Engineer: The target is a putative bacterial endonuclease: MDKTYYVYLLTNWDNRVMYVGVTNNLERRIYEHKNKLVDGFTKKYNVEKLVYFETASDVLAAIEREKQIKKWRREKKNQLVAGTNPEWKDLSLEWE

The starting nanobody, numbered sequentially along its chain, is: EVQLVESGGGLVKPGGSLRLSCAASGFTLGKYYMAWFRQAPGKEREFVSAILTEVEIFYADSVKGRFTISRDNAKNSLYLQMNSLRAEDTAVYYCARLKDYPDEDSGTRLAYWGQGTLVTVSS

Modelled complex:
């Protein structure tokens, strides 16, 4: 069975703090972040707004992409988000 | 220098369990993305499991629910607990430290890997 992997970016409410992650179940992972079920950085800084995601069918490709994005300066991460989400909306609100 | 030494392989009956270990030297294992791969005779090496952080853990579908990846920072070691083993799990298992940057030339995504440890599942 083929699986979909996600590389995603979260911010806090005013987009000052950013987190880059990878998961095989984006909806569940975002639910966990929003409900403070994941200890660490995102819980500590209220980083729960989904501003960007992309998919991959290969887990290693997804991991490498996440590492690549993590190394970028913030301005380049901002360009990635703005390219598909210029209003910096919470993309998870479309899931109801 | 960076070294990865796998151990714990052997012959086991279907339904049995094994725990593979990977001792790392020359680097702090907990600071890197780590993975297990396996290669059966005549087949390409395939992904088994990866641990990026304590909450970013991935498994191949074929092993999910049966295998558990973990690490012990005090021992600088990576583990693979393998339960409910099947004949199709027979392979050489490799511990790997994943590359920090993809290398266009090689097409491989491994930075360092060990010699492997053989797991044979047979009645």
């Amino acid at each position: 069975m083929d699986k979909t992997y996600y590389v995603y970016l979260l911010t806090n409410w005013d987009n000052r703090v950013m987190y880059v992650g990878v998961t095989n179940n984006l909806e569940r992972r975002i639910y966990e972040h929003k409900n403070k079920l994941v200890d660490g950085f995102t819980k500590k800084y209220n980083v729960e707004k989904l501003v960007y995601f992309e998919t991959a069918s290969d887990v290693l490709a997804a991991i490498e992409r996440e590492k690549q994005i993590k190394k970028w300066r913030r301005e380049k991460k901002n360009q990635l988000v703005a390219g598909t989400n210029p209003e910096w909306k919470d993309l998870s609100l479309e899931w109801e | 220098e960076v070294q990865l030494v796998e151990s714990g392989g052997g012959l086991v009956k279907p339904g049995g369990s094994l725990r593979l270990s990977c001792a790392a030297s020359g680097f702090t294992l907990g600071k890197y993305y780590m993975a297990w791969f396996r290669q059966a005779p005549g087949k390409e090496r395939e992904f088994v499991s990866a641990i990026l952080t304590e909450v970013e853990i991935f498994y191949a579908d074929s092993v999910k629910g049966r295998f558990t990846i973990s690490r012990d920072n005090a021992k600088n070691s990576l583990y693979l607990q393998m339960n409910s083993l099947r004949a199709e799990d027979t392979a050489v298992y490799y511990c790997a430290r994943l590359k920090d940057y993809p290398d266009e030339d090689s097409g491989t995504r491994l930075a360092y890997w060990g010699q492997g440890t053989l797991v044979t599942v047979s009645s």

Analyst: All structures and binding outcomes here are computed predictions, not assay measurements.

Engineer: The first round makes binder substitutions Glu56→Phe in the CDR2 loop and Asp100→Tyr in CDR3. Which way does binding move?

Analyst: Predicted binding deteriorates, so the start remains the current lead. Neither design docks reliably, leaving no contacts to explain this exchange of acids for aromatics.

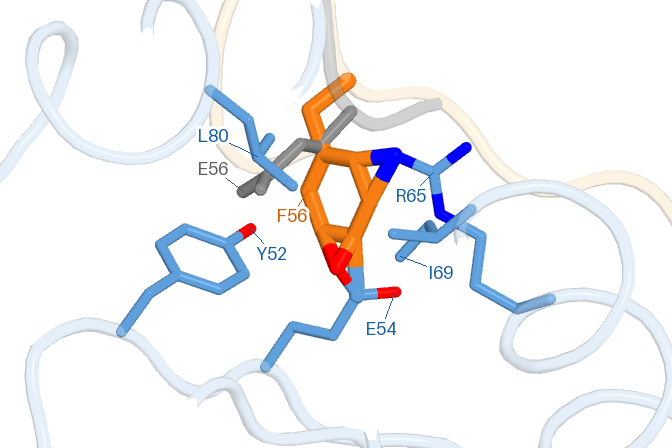
Binder Glu56→Phe, old side chain gray and new orange, with target residues including Tyr52, Arg65 and Ile69 in blue. Each close-up shows one of several predicted models, with close polar atoms joined by dashes; the text counts only contacts that most of the models share.

Engineer: Does Tyr33→Asn in CDR1, with Glu56→Asp, give a tighter hold?

Analyst: Seemingly not; the modelled grip loosens. A ring is lost and an acid shortened, but without a dependable pose the cause is unclear.

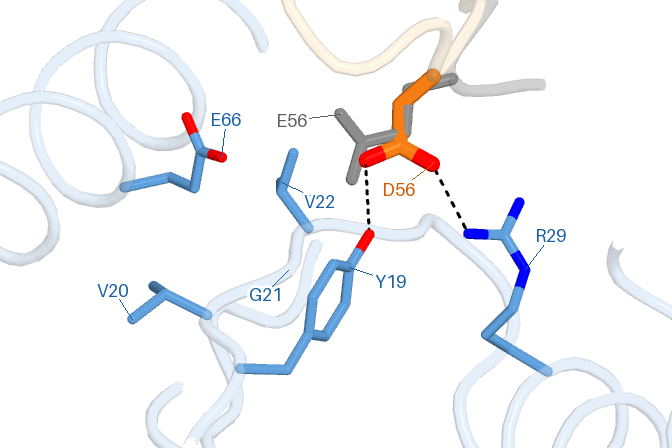
Glu56→Asp with target Tyr19, Val22, Arg29 and Glu66.

Engineer: Is it a worse binder after Asp100→Trp and Pro102→Tyr in CDR3?

Analyst: Yes, it is predicted to bind worse. The added aromatic surface brings no settled binding position.

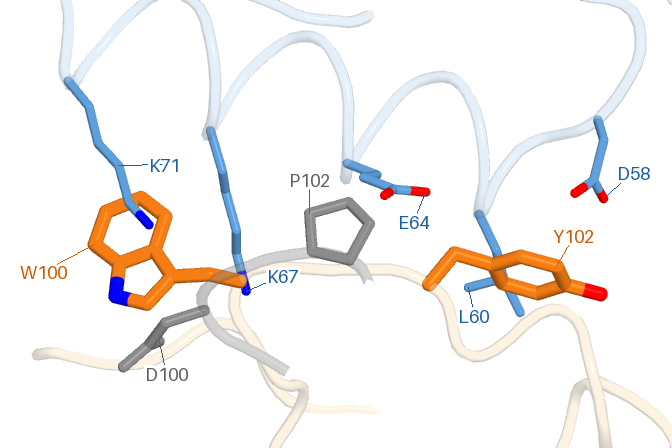
Asp100→Trp and Pro102→Tyr with target Leu60, Glu64, Lys67 and Lys71.

Engineer: Would Leu52→Tyr and Glu56→Asn, both in CDR2, raise or lower binding?

Analyst: They are expected to lower it. The placement stays uncertain, so neither substitution can be singled out.

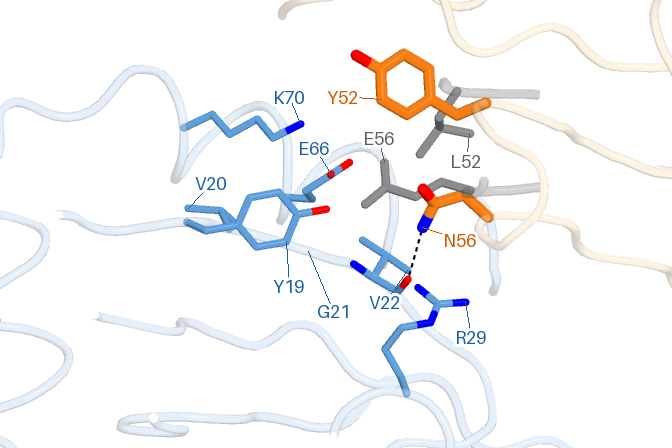
Leu52→Tyr and Glu56→Asn with target Tyr19, Arg29, Glu66 and Lys70.

Engineer: Is the binder improved by Lys31→Asp in CDR1 and Arg109→Lys in CDR3?

Analyst: It appears not; computed binding worsens. One reverses a charge and the other preserves it, but there is no trustworthy interface to interpret.

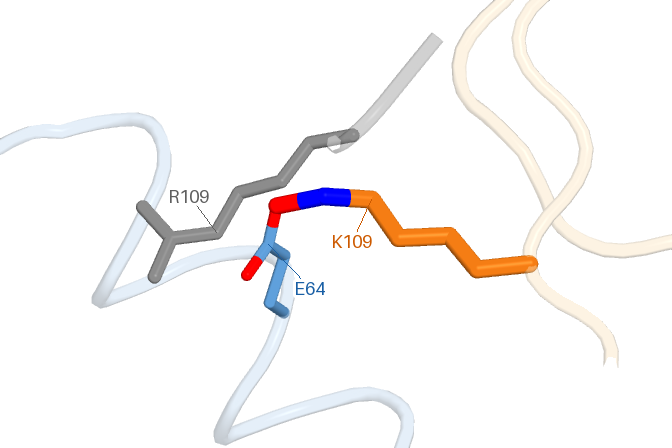
Arg109→Lys with target Glu64.

Engineer: Is a variant with Phe58→Trp in CDR2 and Leu98→Lys in CDR3 worse than the current lead?

Analyst: Yes, it is predicted to be worse, again without a reliable pose to say why. The start is still the current lead.

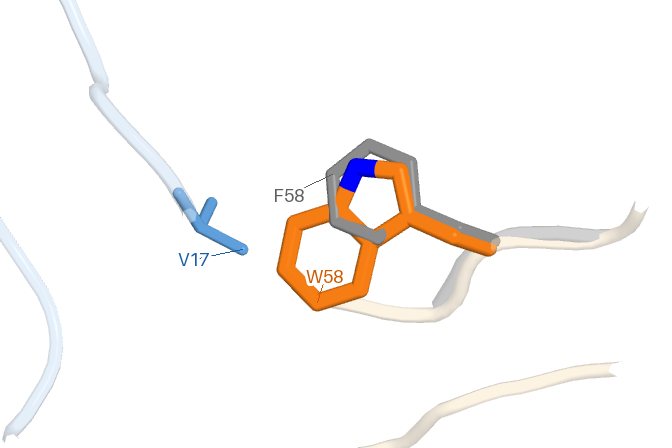
Phe58→Trp with target Val17.

Engineer: Which way does binding go with Leu98→Trp and Thr108→Asn, at CDR3 positions with no established contacts?

Analyst: Predicted binding improves greatly, and both substitutions enter the current lead. The binder now docks convincingly, with Trp98 against target Leu60, Ile63 and Lys67, and Asn108 grazing target Glu64. The broad indole plausibly suits this helix's nonpolar surface, including the lysine's hydrocarbon stem, although the two substitutions' effects cannot be separated.

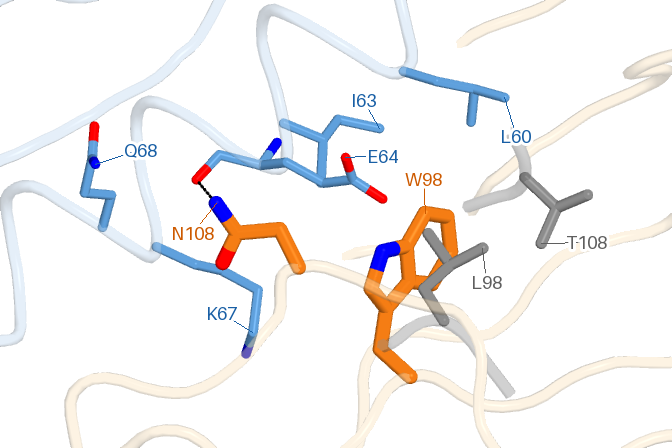
Leu98→Trp and Thr108→Asn with target Leu60, Ile63, Glu64 and Lys67.

Engineer: In CDR3, Tyr101 rests on target Lys71, while Glu104 has no lasting partner. Do Tyr101→Gly and Glu104→Arg tighten the hold?

Analyst: Seemingly not; the modelled grip stays similar, and the current lead stands. Gly101 only brushes target Lys71, and Arg104 stays free. Binder Val55 now meets target Val38, and binder Asp100 forms a salt bridge with target Lys67, perhaps offsetting the lost packing.

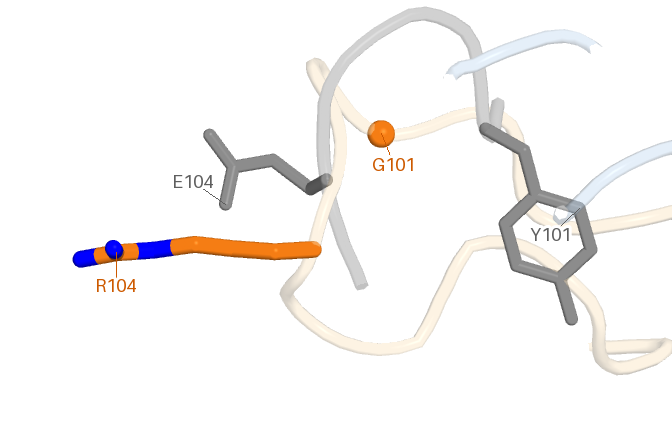
The binder's Tyr101→Gly and Glu104→Arg substitutions.

Engineer: CDR3's Ser106 makes no stable contact, and Asn108 grazes target Glu64. Is binding worse after Ser106→Ile and Asn108→Asp?

Analyst: Yes, predicted binding is worse, so both are dropped. Neither new residue engages the target. An acid near target Glu64 may be unwelcome, but the contacts explain little.

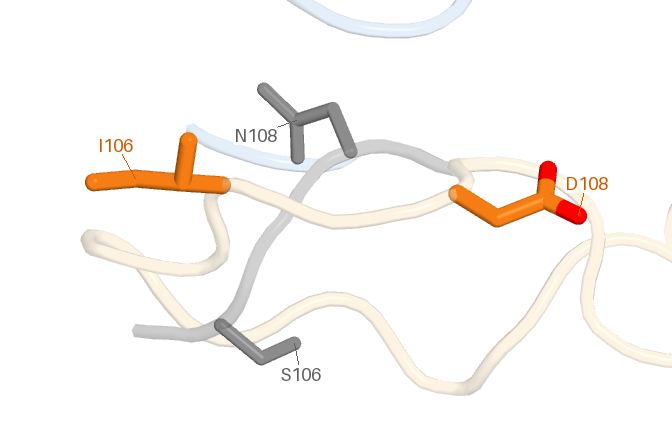
The binder's Ser106→Ile and Asn108→Asp substitutions.

Engineer: Would Tyr101→Asp and Ala111→Gly raise or lower binding? The tyrosine lies against target Lys71, and the alanine, also in CDR3, has no regular partner.

Analyst: They are expected to raise it, and both join the current lead. Asp101 makes a backbone hydrogen bond with target Lys71, while Gly111 remains unengaged. Binder Asn108 settles against target Lys67, and binder Lys64 no longer sits near the like-charged target Lys3. An acid may suit the lysine-bearing helix, though glycine's flexibility could also matter.

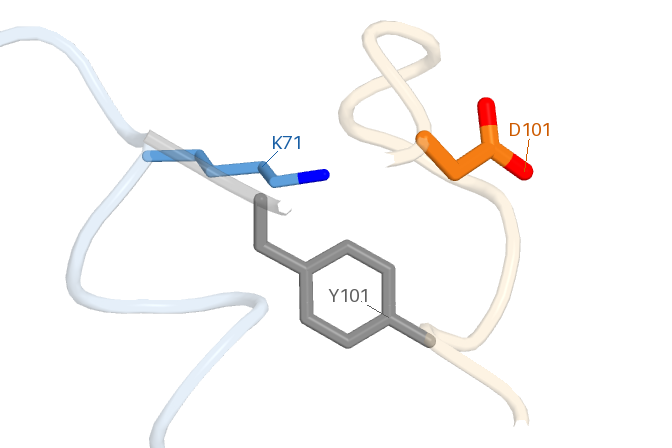
Tyr101→Asp with target Lys71.

Engineer: Binder Phe58 nestles among target Tyr5, Val22, Thr23, Val59 and Ile63. Binder Asn108 touches target Lys67 and hydrogen-bonds to Lys71. Do Phe58→Ala and Asn108→Gln improve the binder?

Analyst: It appears not; computed binding worsens sharply, and neither is kept. The variant no longer docks reliably. Alanine probably leaves the ring's largely hydrophobic site unfilled, though the longer glutamine may contribute.

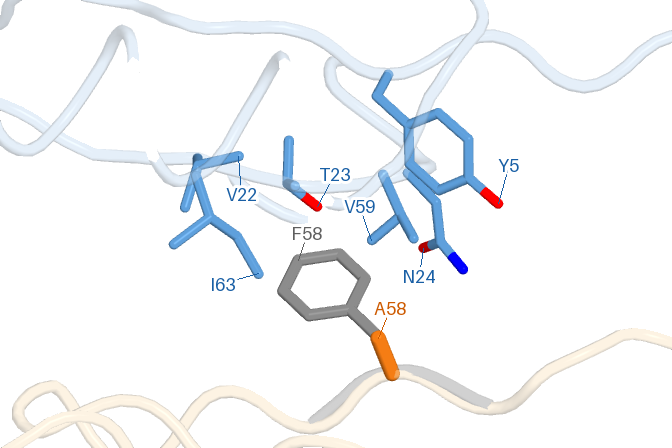
Phe58→Ala with target Tyr5, Val22, Val59 and Ile63.

Engineer: In CDR3, Asp100 skims target Lys71, and Asp105 forms a salt bridge with target Lys76. Is a variant with Asp100→Trp and Asp105→Ser worse?

Analyst: Yes, it is predicted to be far worse, so the current lead stays. Trp100 lies against target Lys67 and Lys71, while Ser105 loses the bridge. The added packing may not repay removing two acids near these lysines.

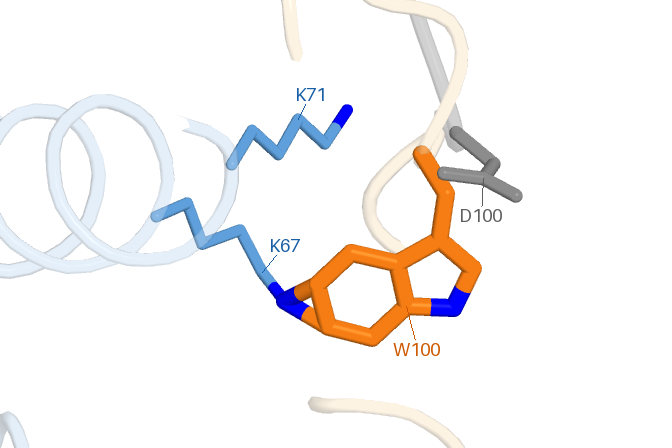
Asp100→Trp with target Lys67 and Lys71.

Engineer: How does binding shift with Asp105→Lys and Asn108→Asp? The original acid pairs with target Lys76, and the asparagine contacts target Lys67 and Lys71.

Analyst: No clear shift is predicted, and neither is adopted. Both positions lose their contacts, and binder Glu56 loses its bridge to target Arg29 and nears the like-charged target Glu66. Possibly compensating, target Lys71 gains a backbone hydrogen bond with binder Asp100 and packing from binder Pro102. The Asp105 bridge thus looks dispensable here.

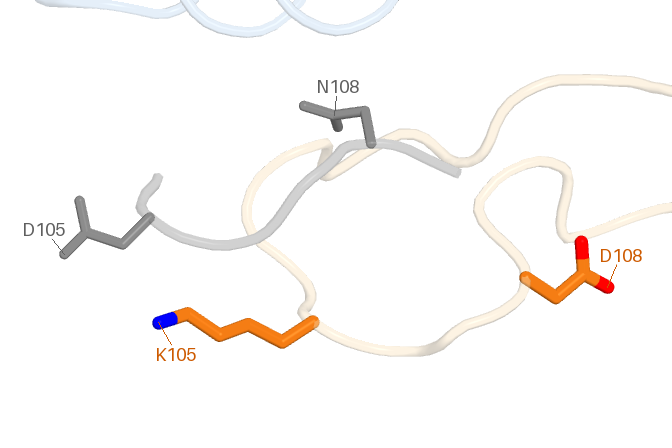
The binder's Asp105→Lys and Asn108→Asp substitutions.

Engineer: In CDR2, Glu54 and Val55 lightly touch target Asp39 and Val38, respectively. Do Glu54→Asp and Val55→Gly give a tighter hold?

Analyst: Seemingly yes; the modelled grip tightens, and this becomes the current lead. Asp54 hydrogen-bonds to target Tyr19 and makes a salt bridge and backbone hydrogen bond with target Arg29, which Gly55 brushes. Binder Glu56 gains packing and a hydrogen bond with target Thr23, plus a bridge to target Arg28, while binder Leu52 leaves target Ile63. A shorter acid beside a flexible glycine may fit the loop to these arginines.

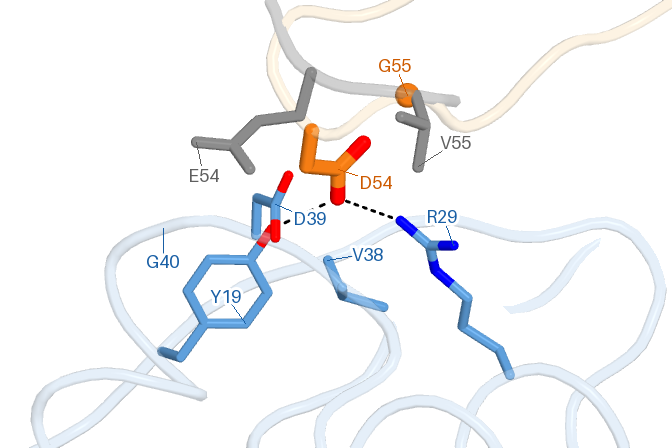
Glu54→Asp and Val55→Gly with target Tyr19, Arg29, Val38 and Asp39.

Engineer: Binder Asp54 engages target Tyr19 and Arg29, and binder Pro102 skims target Lys71. Is binding worse after Asp54→Asn and Pro102→Asn?

Analyst: Yes, predicted binding is worse, and both are discarded. Asn54 keeps the hydrogen bonds but loses the salt bridge, and Asn102 finds no partner, although binder Asp101 gains a bridge to target Lys67. Charge at position 54 probably matters, but losing proline's rigidity could too.

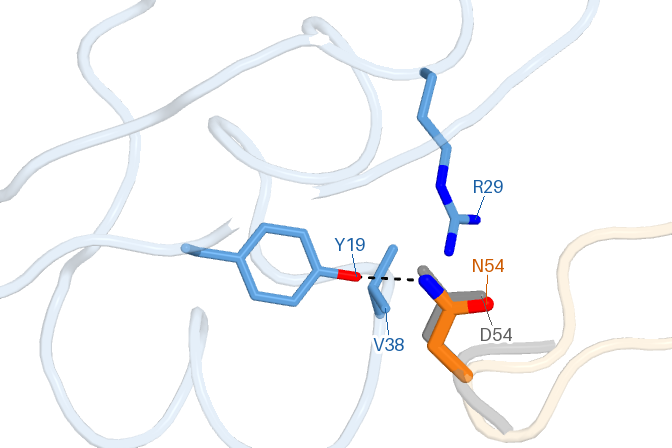
Asp54→Asn with target Tyr19, Arg29 and Val38.

Engineer: Would Asp100→Trp and Gly107→Ser in CDR3 raise or lower binding? The acid grazes target Lys67 and Lys71, and the glycine has no persistent contact.

Analyst: They are expected to lower it, leaving the current lead unchanged. Trp100 merely brushes target Lys67, and Ser107 stays unengaged. Losing negative charge near the lysines is a possible cause.

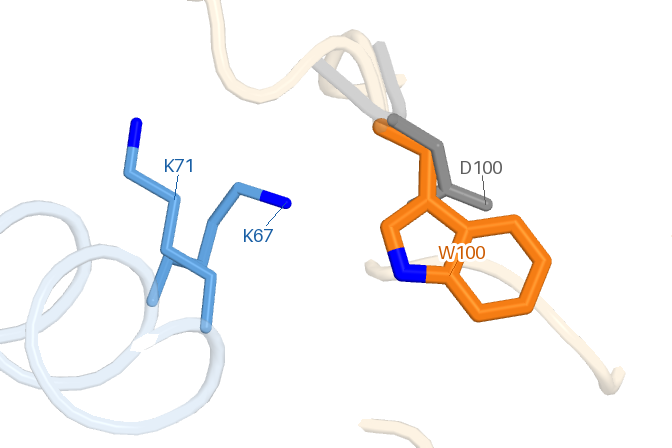
Asp100→Trp with target Lys67 and Lys71.

Engineer: Is the binder improved by Asp54→Gln and Asn108→Asp? Its Asp54 holds target Tyr19 and Arg29, and its Asn108 now has a backbone hydrogen bond with target Glu64.

Analyst: It appears not; computed binding worsens, so neither is kept. Gln54 leans on target Tyr19 and Val38 and retains the backbone bond to Arg29, but not the salt bridge. Target Glu64 loses its hydrogen bonds with binder position 108 and Trp98. Losses at either site could account for the decline.

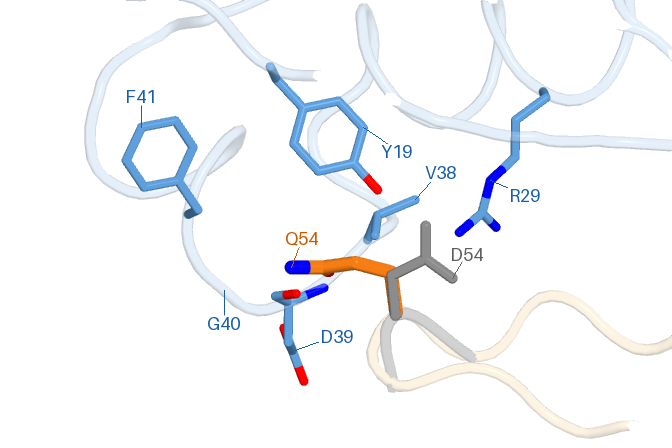
Asp54→Gln with target Tyr19, Arg29, Val38 and Phe41.

Engineer: Which design is best overall?

Analyst: The one carrying Glu54→Asp, Val55→Gly, Leu98→Trp, Tyr101→Asp, Thr108→Asn and Ala111→Gly. It has a confidently modelled interface and is predicted to bind far better than the start: EVQLVESGGGLVKPGGSLRLSCAASGFTLGKYYMAWFRQAPGKEREFVSAILTDGEIFYADSVKGRFTISRDNAKNSLYLQMNSLRAEDTAVYYCARWKDDPDEDSGNRLGYWGQGTLVTVSS

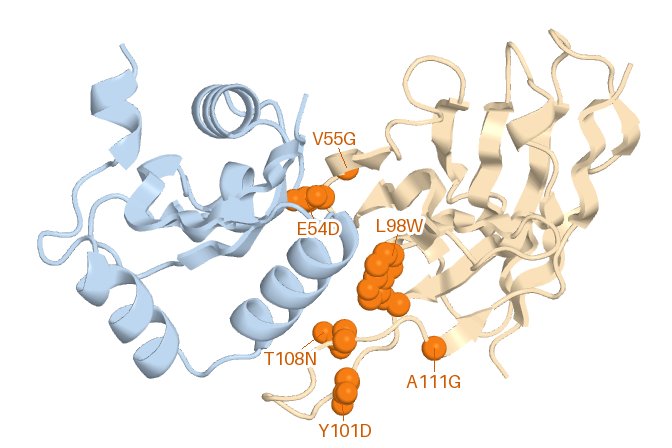
The whole complex, with the target pale blue, the binder pale orange and side chains that differ from the start as orange spheres.

Engineer: What does this target want from a binder?

Analyst: The predictions favor aromatic rings over its hydrophobic helical face. Binder Trp98 covers target Leu60, Ile63 and Lys67, while binder Phe58 fills the site around target Tyr5, Val22 and Val59. The binder's framework residues Phe37 and Phe47 also meet target Leu60, and its Tyr33 hydrogen-bonds to target Glu66 and Lys70.

Around that core, they favor acids facing target Arg28 and Arg29, supplied by binder Asp54 and Glu56 with glycine between them. In CDR3, they favor the small polar Asp101 and Asn108, which make backbone hydrogen bonds with target Lys71 and Glu64, respectively.

They disfavor shrinking binder Phe58, neutralizing Asp54 or placing an aromatic at position 100. Every substitution comes paired with another, so these individual preferences remain inferences.